# Fitting a minibinder to an Agaricomycetes alpha/beta-hydrolase

A tyrosine on a beta strand marks this binding site on an alpha/beta-hydrolase from Agaricomycetes. A histidine and a leucine lie on a helix nearby, and the strand runs on into a proline-rich loop. All structures and effects described here come from computation, and none has been measured in the laboratory.

Target sequence: MRSRWKSDFPSRAPPSQSPDRGYTQTSTNATKYILRSPPPTAPREVPTPLVFLSASAWDKESEKGMTSFASMFAEKGYTCLEIDLAKPESATTSEALMHHFEQELRSHVRLAAIPFAPVIVSRSTGSLIAQTYISSNPARGLIMINPPANNDSVPEMLLPTPLEEFNYEPKFPIAVLGRKAELDAWRKGSRLGQDDRVDIFEVGDTEGQDALYRMEVWMDEIGV

Starting 64-residue minibinder: MEYDYYYFARLRAKNGEEILVAAKFDDERGARERFEEILEEVFRQHGGPRNLRLLGIRAARRRR

A model of the two together, with the target as the first chain:
């Protein structure tokens, strides 16, 4: 079997050897991730890893706050995987789209060599990817920031065909964060909105300190 | 044969935080330049090269 890796420490090509350097480049859609290992000055080392999930090429809202959250939790002693998933070129149904995103997420969680089930933090329609993932993969917890009220409420631009509602049981910790209006809509329209096992938190700012504080407290409460 | 193209950069912050930046591309064309843009953004978010040291860059490809 051929090695997946060509070299350990490749250098950039010298400018004179790369005729395409400096040209306007073709835009490429890329899955990217940033793995942050906590500094030795962190107040403690937390064994449960955190995954901050987005798919900005698909839904720009999904990435909001994620870099800041990942950076700040790393300083608190968490190993943080911030991952932004590429949008597939060819998915024609919403089920195929979710399957693609789930496979990408699973592949990259494995690549990061994360040894424990993570807490997954998701936002907007990124929460659909997170729910697809936890339906068949282990998770220590799930945080959904401003999730859609239900799959039917998601614009056709984002879900090209109807997507069957999730049917997993919330037998592990789930938190939903949002501003009052979004949470009111989510409670009314969601399958989990009537389930008292789901923790619901109203915050004034879903991208900053309000959300960060609430997530930290919640993770302490569930034993992370 | 079709390939996924990966770039990896290892960084170390002044406080000892280790950061691994990675990207996967489905097309080799422009991938290096796009990865450099990703790295520049990471440096900007962390206060530039005064606060982050680049330890190395790797490239790899994997059959799809």
């Amino acid at each position: 079997m051929r090695s997946r890796w060509k070299s350990d420490f490749p250098s950039r090509a010298p400018p004179s050897q790369s005729p395409d350097r400096g040209y306007t480049q073709t835009s490429t859609n890329a899955t990217k991730y940033i793995l942050r290992s906590p500094p030795p000055t962190a107040p403690r080392e937390v064994p449960t890893p955190l995954v901050f999930l987005s798919a900005s090429a698909w839904d720009k809202e999904s990435e909001k706050g994620m870099t800041s959250f990942a950076s700040m939790f790393a300083e608190k002693g968490y190993t943080c995987l911030e991952i932004d998933l590429a949008k597939p070129e060819s998915a024609t149904t919403s089920e195929a789209l979710m399957h693609h995103f789930e496979q990408e997420l699973r592949s990259h969680v494995r690549l990061a060599a994360i040894p424990f089930a993570p807490v997954i933090v998701s936002r907007s329609t990124g929460s659909l990817i997170a729910q697809t993932y936890i339906s068949s993969n282990p998770a220590r917890g799930l945080i959904m920031i401003n999730p859609p009220a239900n799959n039917d409420s998601v614009p056709e631009m984002l879900l090209p065909t109807p997507l069957e509602e999730f049917n997993y049981e919330p037998k592990f910790p789930i938190a939903v964060l949002g501003r009052k209006a979004e949470l009111d809509a989510w409670r009314k329209g969601s399958r989990l909105g009537q389930d008292d096992r789901v923790d619901i938190f109203e915050v004034g700012d879903t991208e900053g300190q309000d959300a960060l504080y609430r997530m930290e407290v919640w993770m302490d409460e569930i034993g992370v | 044969m079709e390939y996924d193209y990966y770039y990896f950069a290892r960084l170390r912050a002044k406080n000892g935080e280790e950061i691994l930046v990675a990207a996967k591309f489905d097309d080799e064309r422009g991938a290096r330049e796009r990865f450099e843009e990703i790295l520049e953004e990471v440096f900007r978010q962390h206060g530039g090269p005064r606060n982050l040291r680049l330890l190395g860059i790797r490239a790899a490809r994997r059959r799809r």

The binder's second strand pairs with the target strand, its Glu18, Leu20, Ala22 and Lys24 forming backbone hydrogen bonds with target Ser37, Leu35, Tyr33 and Thr31, respectively. Every swap is made in the binder, and each candidate is compared with the parent sequence, the best design up to that point.

1. With A22Y/G30S/R32M, computed binding goes down sharply. Binder Tyr22 keeps the alanine's contacts with target Tyr33, reaches Leu111 and hydrogen-bonds to His108, while positions 30 and 32 make no steady contact. The binder shifts, however, and its His46 loses a hydrogen bond to target Arg36. The ring may be too bulky here, though its effect is not isolated.

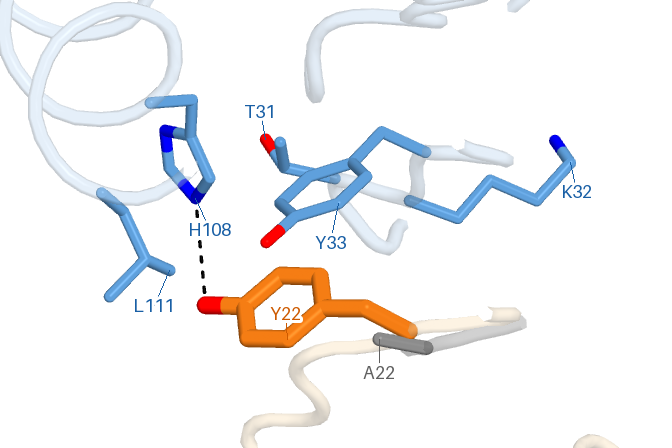
A22Y near target Tyr33, His108 and Leu111, with the old binder overlaid on the new pose, the old side chain gray, the new one orange and target residues blue. These views use one predicted model apiece and draw its polar contacts as dashes; a bond that most other predictions lack is treated as absent in the text.

2. K24L/R32Y/R62W is predicted to be neutral, and the parent sequence stays. Binder Lys24 forms a salt bridge with target Glu104 and rests against His108. Leucine gives up both, but keeps the backbone bond to target Thr31 and leans on that residue. Binder Tyr32 only grazes the target and Trp62 makes no steady contact, so the salt bridge appears dispensable in this combination.

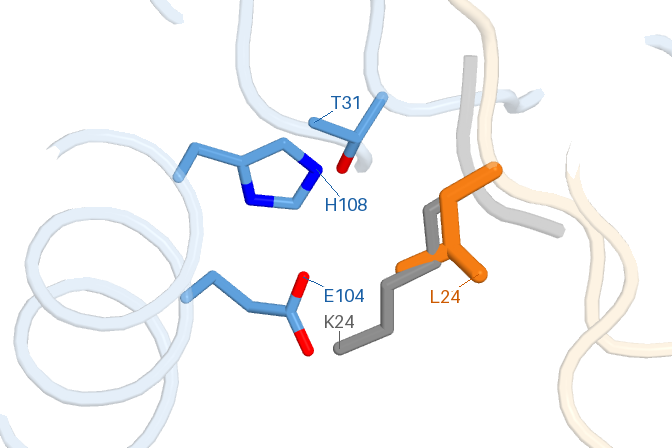
K24L with target Thr31, Glu104 and His108.

3. The predicted effect of E17Y/R32M/A59E is negative. On the pairing strand, binder Glu17 touches target Pro39, whereas tyrosine spreads over Ser37 to Pro39 and hydrogen-bonds to the backbone of Ala74 and Glu75. The other new side chains have little or no contact. As the pose moves, binder Asn15, Ala23 and His46 lose interactions, which may outweigh the local gain.

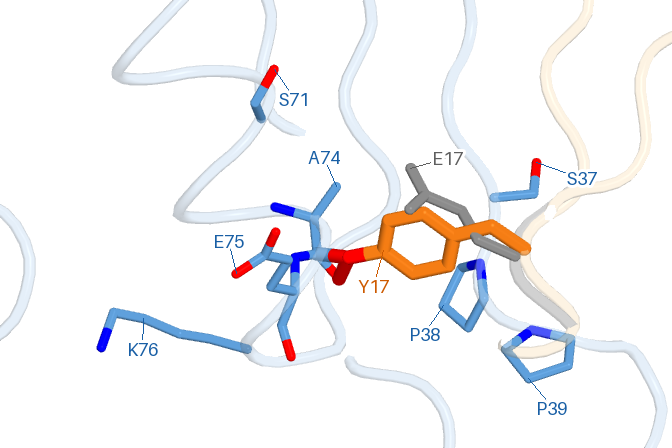
E17Y near target Pro39, Ala74 and Glu75, with the old binder overlaid on the new pose.

4. E36R/A60D/R62D is predicted to be tolerated, with no gain to carry forward. On the binder helix, Arg36 reaches target Phe9, where glutamate had no steady partner. Positions 60 and 62 on the third strand stay out of the interface, which may explain why they accept acidic side chains.

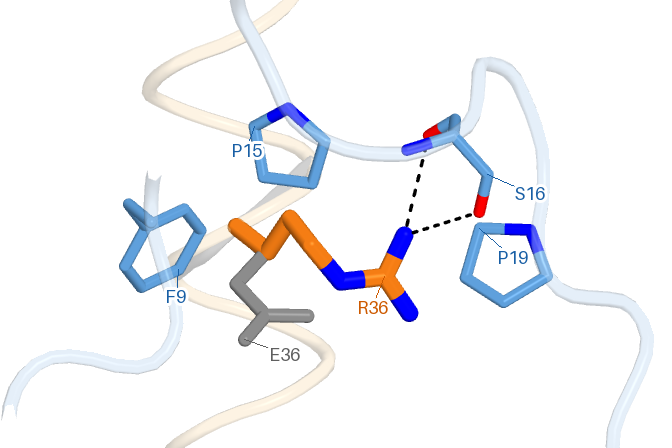
E36R and target Phe9, with the old binder overlaid on the new pose.

5. F8Y/E17P/R29M is predicted to be deleterious. Binder Phe8, on the first strand, loses its contact with target Leu111 on becoming tyrosine. Position 17 moves from target Pro39 to Ala74, and loop position 29 remains peripheral. Proline lacks an amide hydrogen and often distorts strands, a possible reason why binder Asn15 and His46 also lose their contacts.

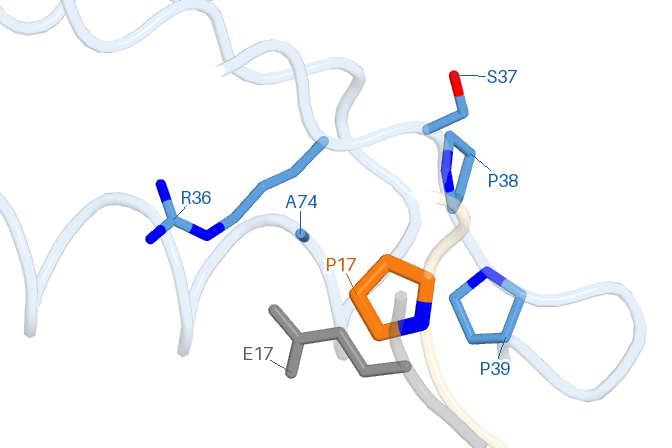
E17P beside target Pro39 and Ala74.

6. Computed binding goes down with K24S/E36T/G56Y. Binder Ser24 loses the lysine's contacts with target Glu104 and His108, and also the backbone bond to Thr31. Binder Thr36 finds target Trp5, while Tyr56 has no steady partner. Fraying at this end of the strand pair is a plausible cause.

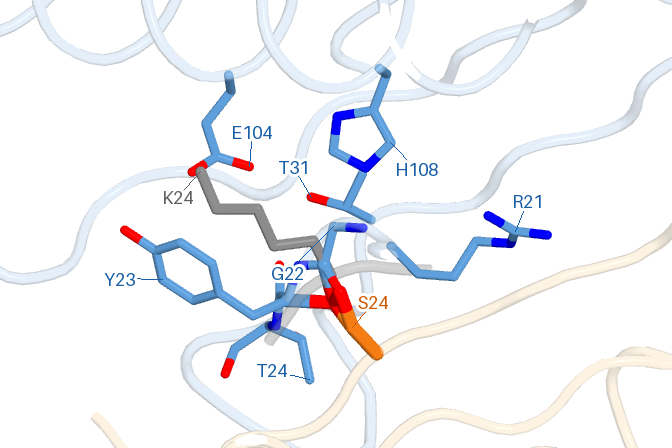
K24S with target Thr31, Glu104 and His108.

7. K24L/R29S/R32S is predicted to be damaging. Binder Leu24 retains only the backbone bond to target Thr31, and Ser29 loses a faint contact with target Thr26. Binder Ser32 meets target Phe9, and binder Glu28 gains a salt bridge to target Arg12. Since K24L also occurs in the neutral candidate 2, the difference probably involves the accompanying swaps, though the contacts do not show how.

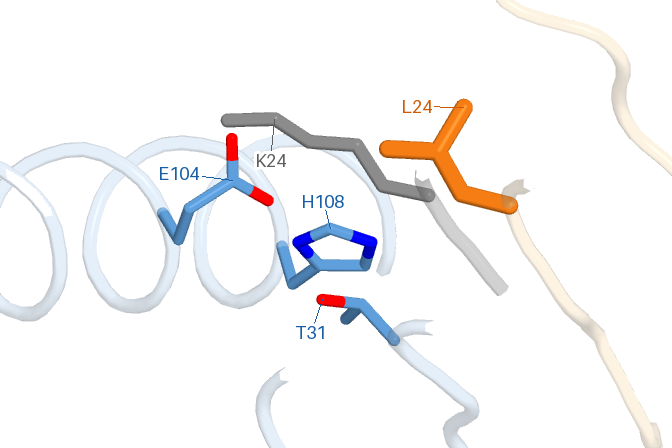
K24L near target Thr31, Glu104 and His108.

8. K24T/I57Y/R63Y leaves computed binding about level and is not kept. Threonine, a good strand former, preserves the backbone bond to target Thr31 without reaching Glu104 or His108. On the binder's third strand, Tyr57 trades light contacts around target Phe9 for one with Trp5, and Tyr63 makes none. Again the salt bridge seems optional.

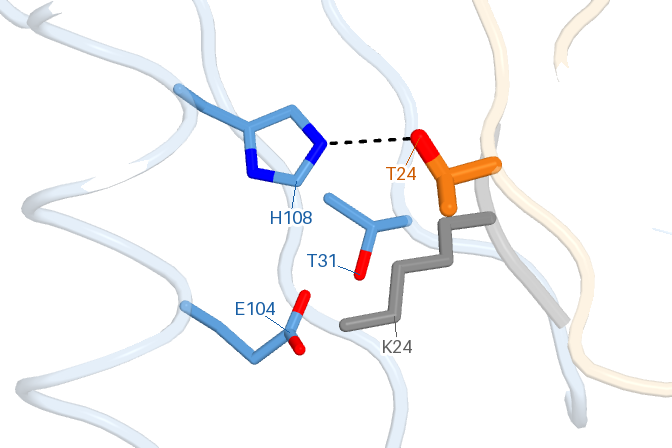
K24T with target Thr31, Glu104 and His108.

9. For K24R/D26K/G30Q, the predicted effect is strongly negative. Binder Arg24 keeps the bonds to target Thr31 and Glu104 but leaves His108. In the following loop, D26K removes an acid from beside target Glu89, and neither Lys26 nor Gln30 finds a partner. Relieving a repulsion would ordinarily help, and the contacts do not account for so large a fall.

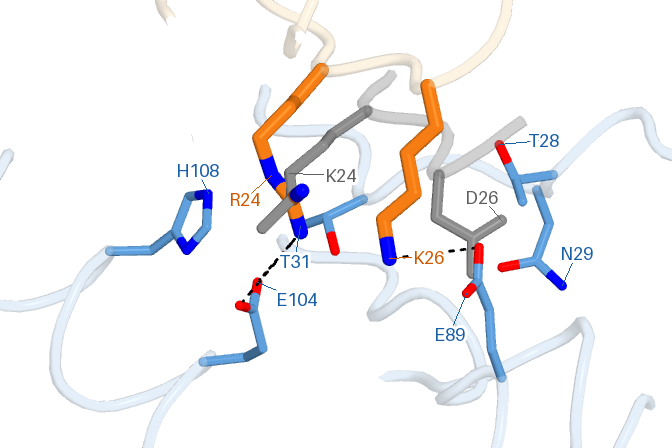
K24R/D26K with target Thr31, Glu89, Glu104 and His108.

10. L20G/K24L/I57Y is predicted to be deleterious. Binder Gly20 and Leu24 keep their backbone bonds, although the lysine's side-chain contacts disappear, and Tyr57 settles against target Phe9 and Pro10. Glycine is flexible and a poor strand former, so it may loosen the middle of the pairing strand.

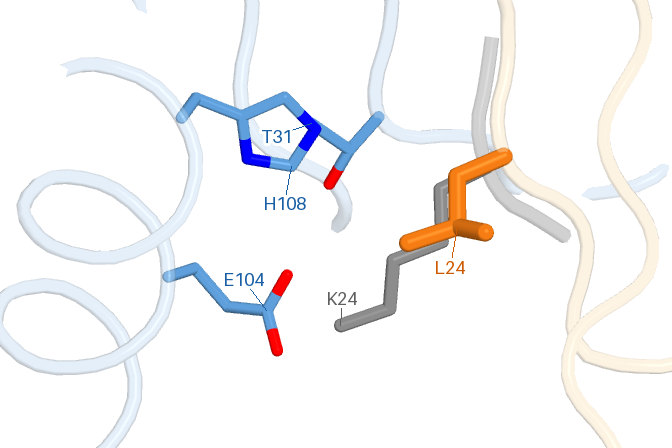
K24L beside target Thr31, Glu104 and His108.

11. With E17R alone, computed binding goes up. Arginine keeps the glutamate's contact with target Pro39, adds Ser37, hydrogen-bonds to Ser71 and forms a salt bridge with Glu75. Binder Asn15 also gains a hydrogen bond to Glu75. Replacing an acid near this target carboxylate with a long, flexible side chain apparently outweighs the like charge of nearby target Arg36. This candidate becomes the parent sequence.

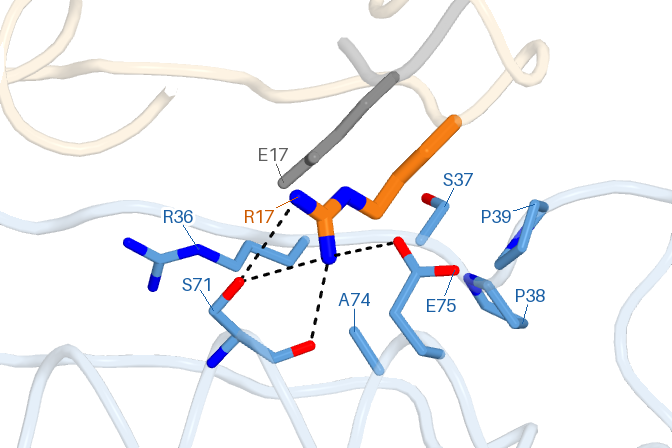
E17R among target Arg36, Ser37, Pro39, Ser71 and Glu75.

12. F8H/L20Q/G30Y has a negative predicted effect. Locally little changes: binder residue 8 still brushes target Tyr33, residue 20 still pairs with and lies against target Leu35, and residue 30 stays free. The pose shifts, though, and binder Tyr7 and Phe35 leave target Phe9. More polar side chains at 8 and 20 may unsettle the binder's sheet.

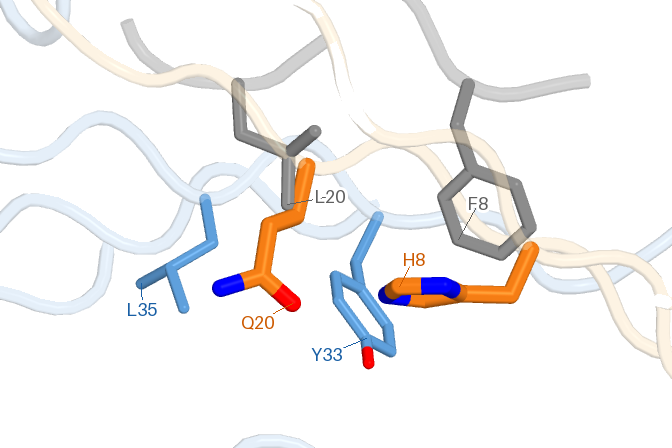
L20Q and F8H with target Tyr33 and Leu35.

13. The single swap I19K is predicted to be severely damaging. Binder Ile19 lies on the pairing strand, in only light contact with target Ile34, Leu35 and Arg36. The lysine variant cannot be placed reliably on the target, so any explanation is tentative. The swap may put a charge where hydrophobic packing is needed, or too near target Arg36.

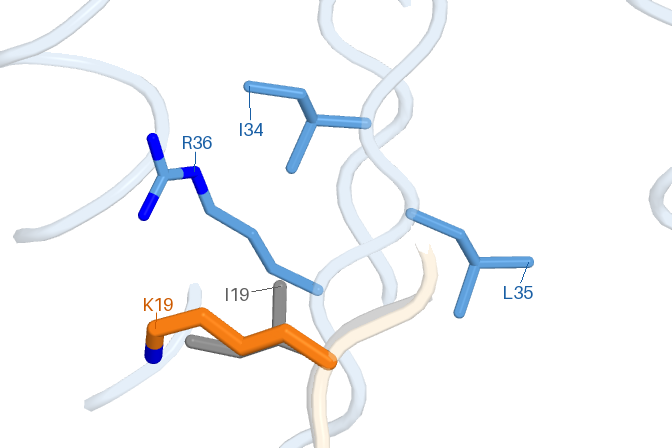
I19K with target Ile34, Leu35 and Arg36.

14. Computed binding goes down with F43M. Phe43 on the binder helix rests against target Trp5, and methionine does not hold that contact. Binder Tyr7 and Arg32 also come away from target Phe9. The aromatic ring probably helps seat the helix against this aromatic stretch of the target.

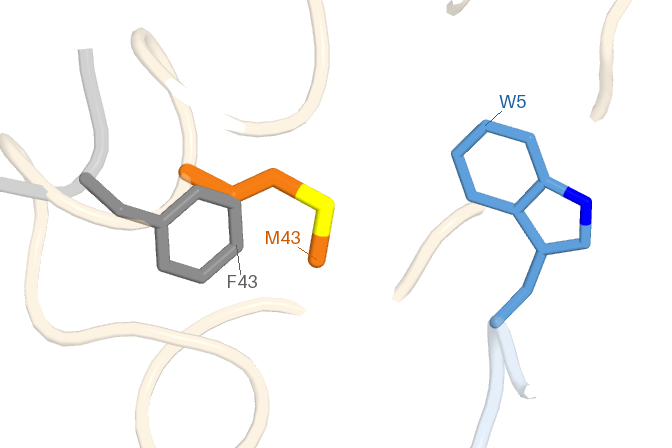
F43M and target Trp5.

15. E18Q/K24H/Q45R is predicted to be strongly deleterious. Binder Gln18 keeps its backbone bond, and His24 replaces the salt bridge to target Glu104 with a hydrogen bond. On the binder helix, Arg45 stays on target Thr67 and gains a salt bridge to Glu82, but approaches target Arg36. That repulsion may contribute, as may the departure of binder Tyr7 and Phe35 from target Phe9.

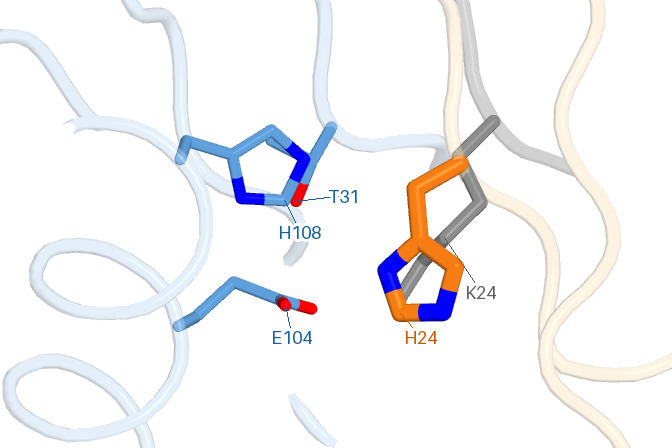
K24H with target Thr31, Glu104 and His108.

16. R17K/L20F/A22L is predicted to be advantageous. Binder Lys17 keeps a hydrogen bond to target Ser71 and the salt bridge to Glu75, without the arginine's close approach to target Arg36. Binder Phe20 lies against target Tyr33, where leucine lay against Leu35, and binder Leu22 maintains the alanine's contact with the same ring. Reduced repulsion and better hydrophobic cover may both help. All three swaps enter the parent sequence.

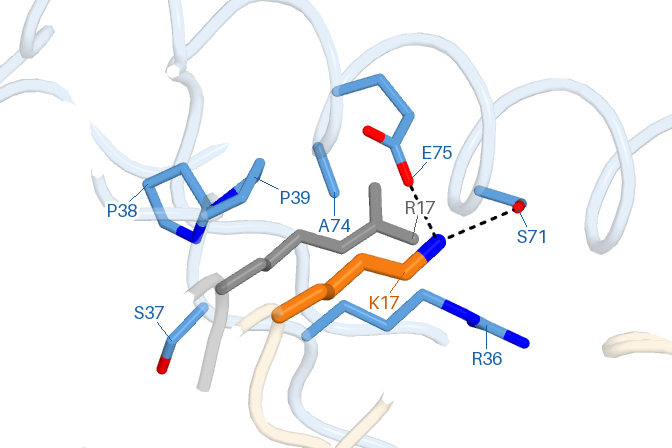
R17K among target Arg36, Pro39, Ser71 and Glu75.

17. With F8W/L22S/A59V, computed binding goes down steeply. Binder Ser22 still pairs with and touches target Tyr33, position 8 has no steady contact before or after, and Val59 sits more firmly on target Pro10. Binder Lys17 loses its hydrogen bond to target Ser71. Serine may cover the tyrosine poorly, or tryptophan may strain the binder's fold, but the contacts cannot decide between these.

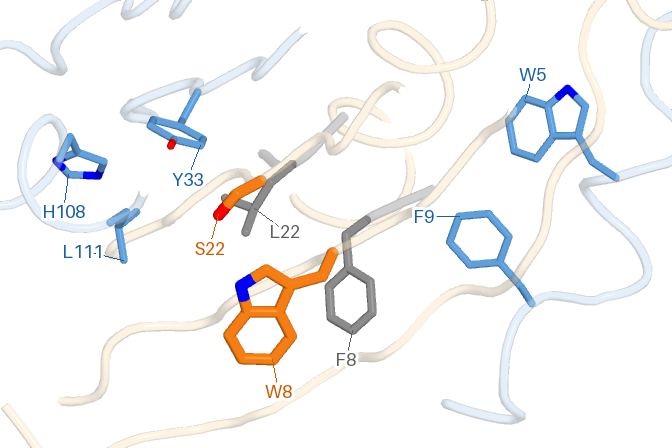
L22S and F8W with target Tyr33, His108 and Leu111.

18. The predicted effect of K17M/L22M/A59S is positive. Binder Met17 gives up the lysine's polar bonds and nestles among target Arg36, Pro39, Ala74 and Glu75, so a positive charge seems unnecessary here. Binder Met22 keeps target Tyr33 and extends to Leu111, while Ser59 has no steady contact. In the shifted pose, binder Ile19 meets target Arg36 and binder Gln45 hydrogen-bonds to target Ser71. The flexible methionines may fit these surfaces more closely, though neither is tested alone. All three swaps are kept.

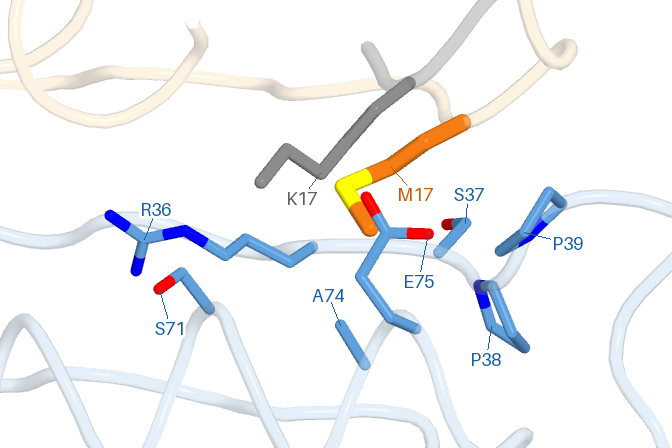
K17M among target Arg36, Pro39, Ala74 and Glu75.

Candidate 18 is the best design overall. It differs from the start by E17M/L20F/A22M/A59S, its computed binding is far better, and its interface is predicted with confidence.

Final sequence: MEYDYYYFARLRAKNGMEIFVMAKFDDERGARERFEEILEEVFRQHGGPRNLRLLGIRSARRRR

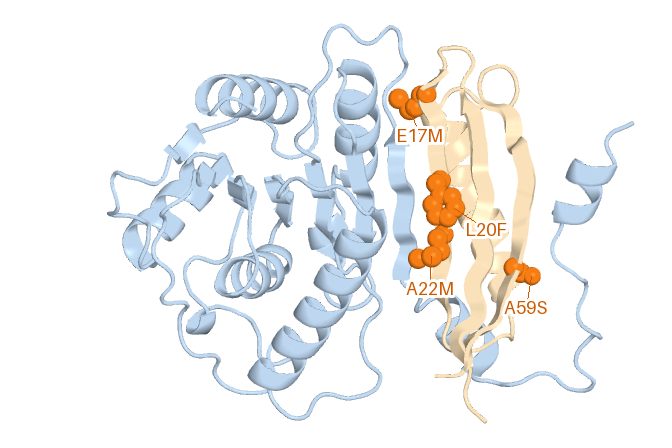
The final complex, with the target pale blue, the binder pale orange and side chains that differ from the start as orange spheres.

For this target, the predictions favor a binder strand whose positions 18, 20, 22 and 24 pair with the target backbone from Ser37 to Thr31. At binder position 17 they favor a long, flexible, non-acidic side chain near target Pro39 and Glu75. Arginine helps on its own, and lysine and methionine each appear in further improvements. Hydrophobic side chains suit target Tyr33, with phenylalanine at binder position 20 and leucine or methionine at 22, although this evidence comes from combined swaps. Binder Ile19 and Phe43 are worth keeping, and Gln45 and His46 on the helix supply hydrogen bonds to target Ser71 and Arg36. Lysine remains a reasonable choice at binder position 24, since no candidate replacing it improves, even though its salt bridge can be spared.

The predictions argue most directly against lysine at binder position 19 and methionine at 43. Less certainly, because other swaps accompany them, they disfavor proline or tyrosine at 17, glycine or glutamine at 20, tyrosine or serine at 22, and replacements for Phe8. Extra contacts alone do not assure better computed binding, especially when the binder loses others in making them.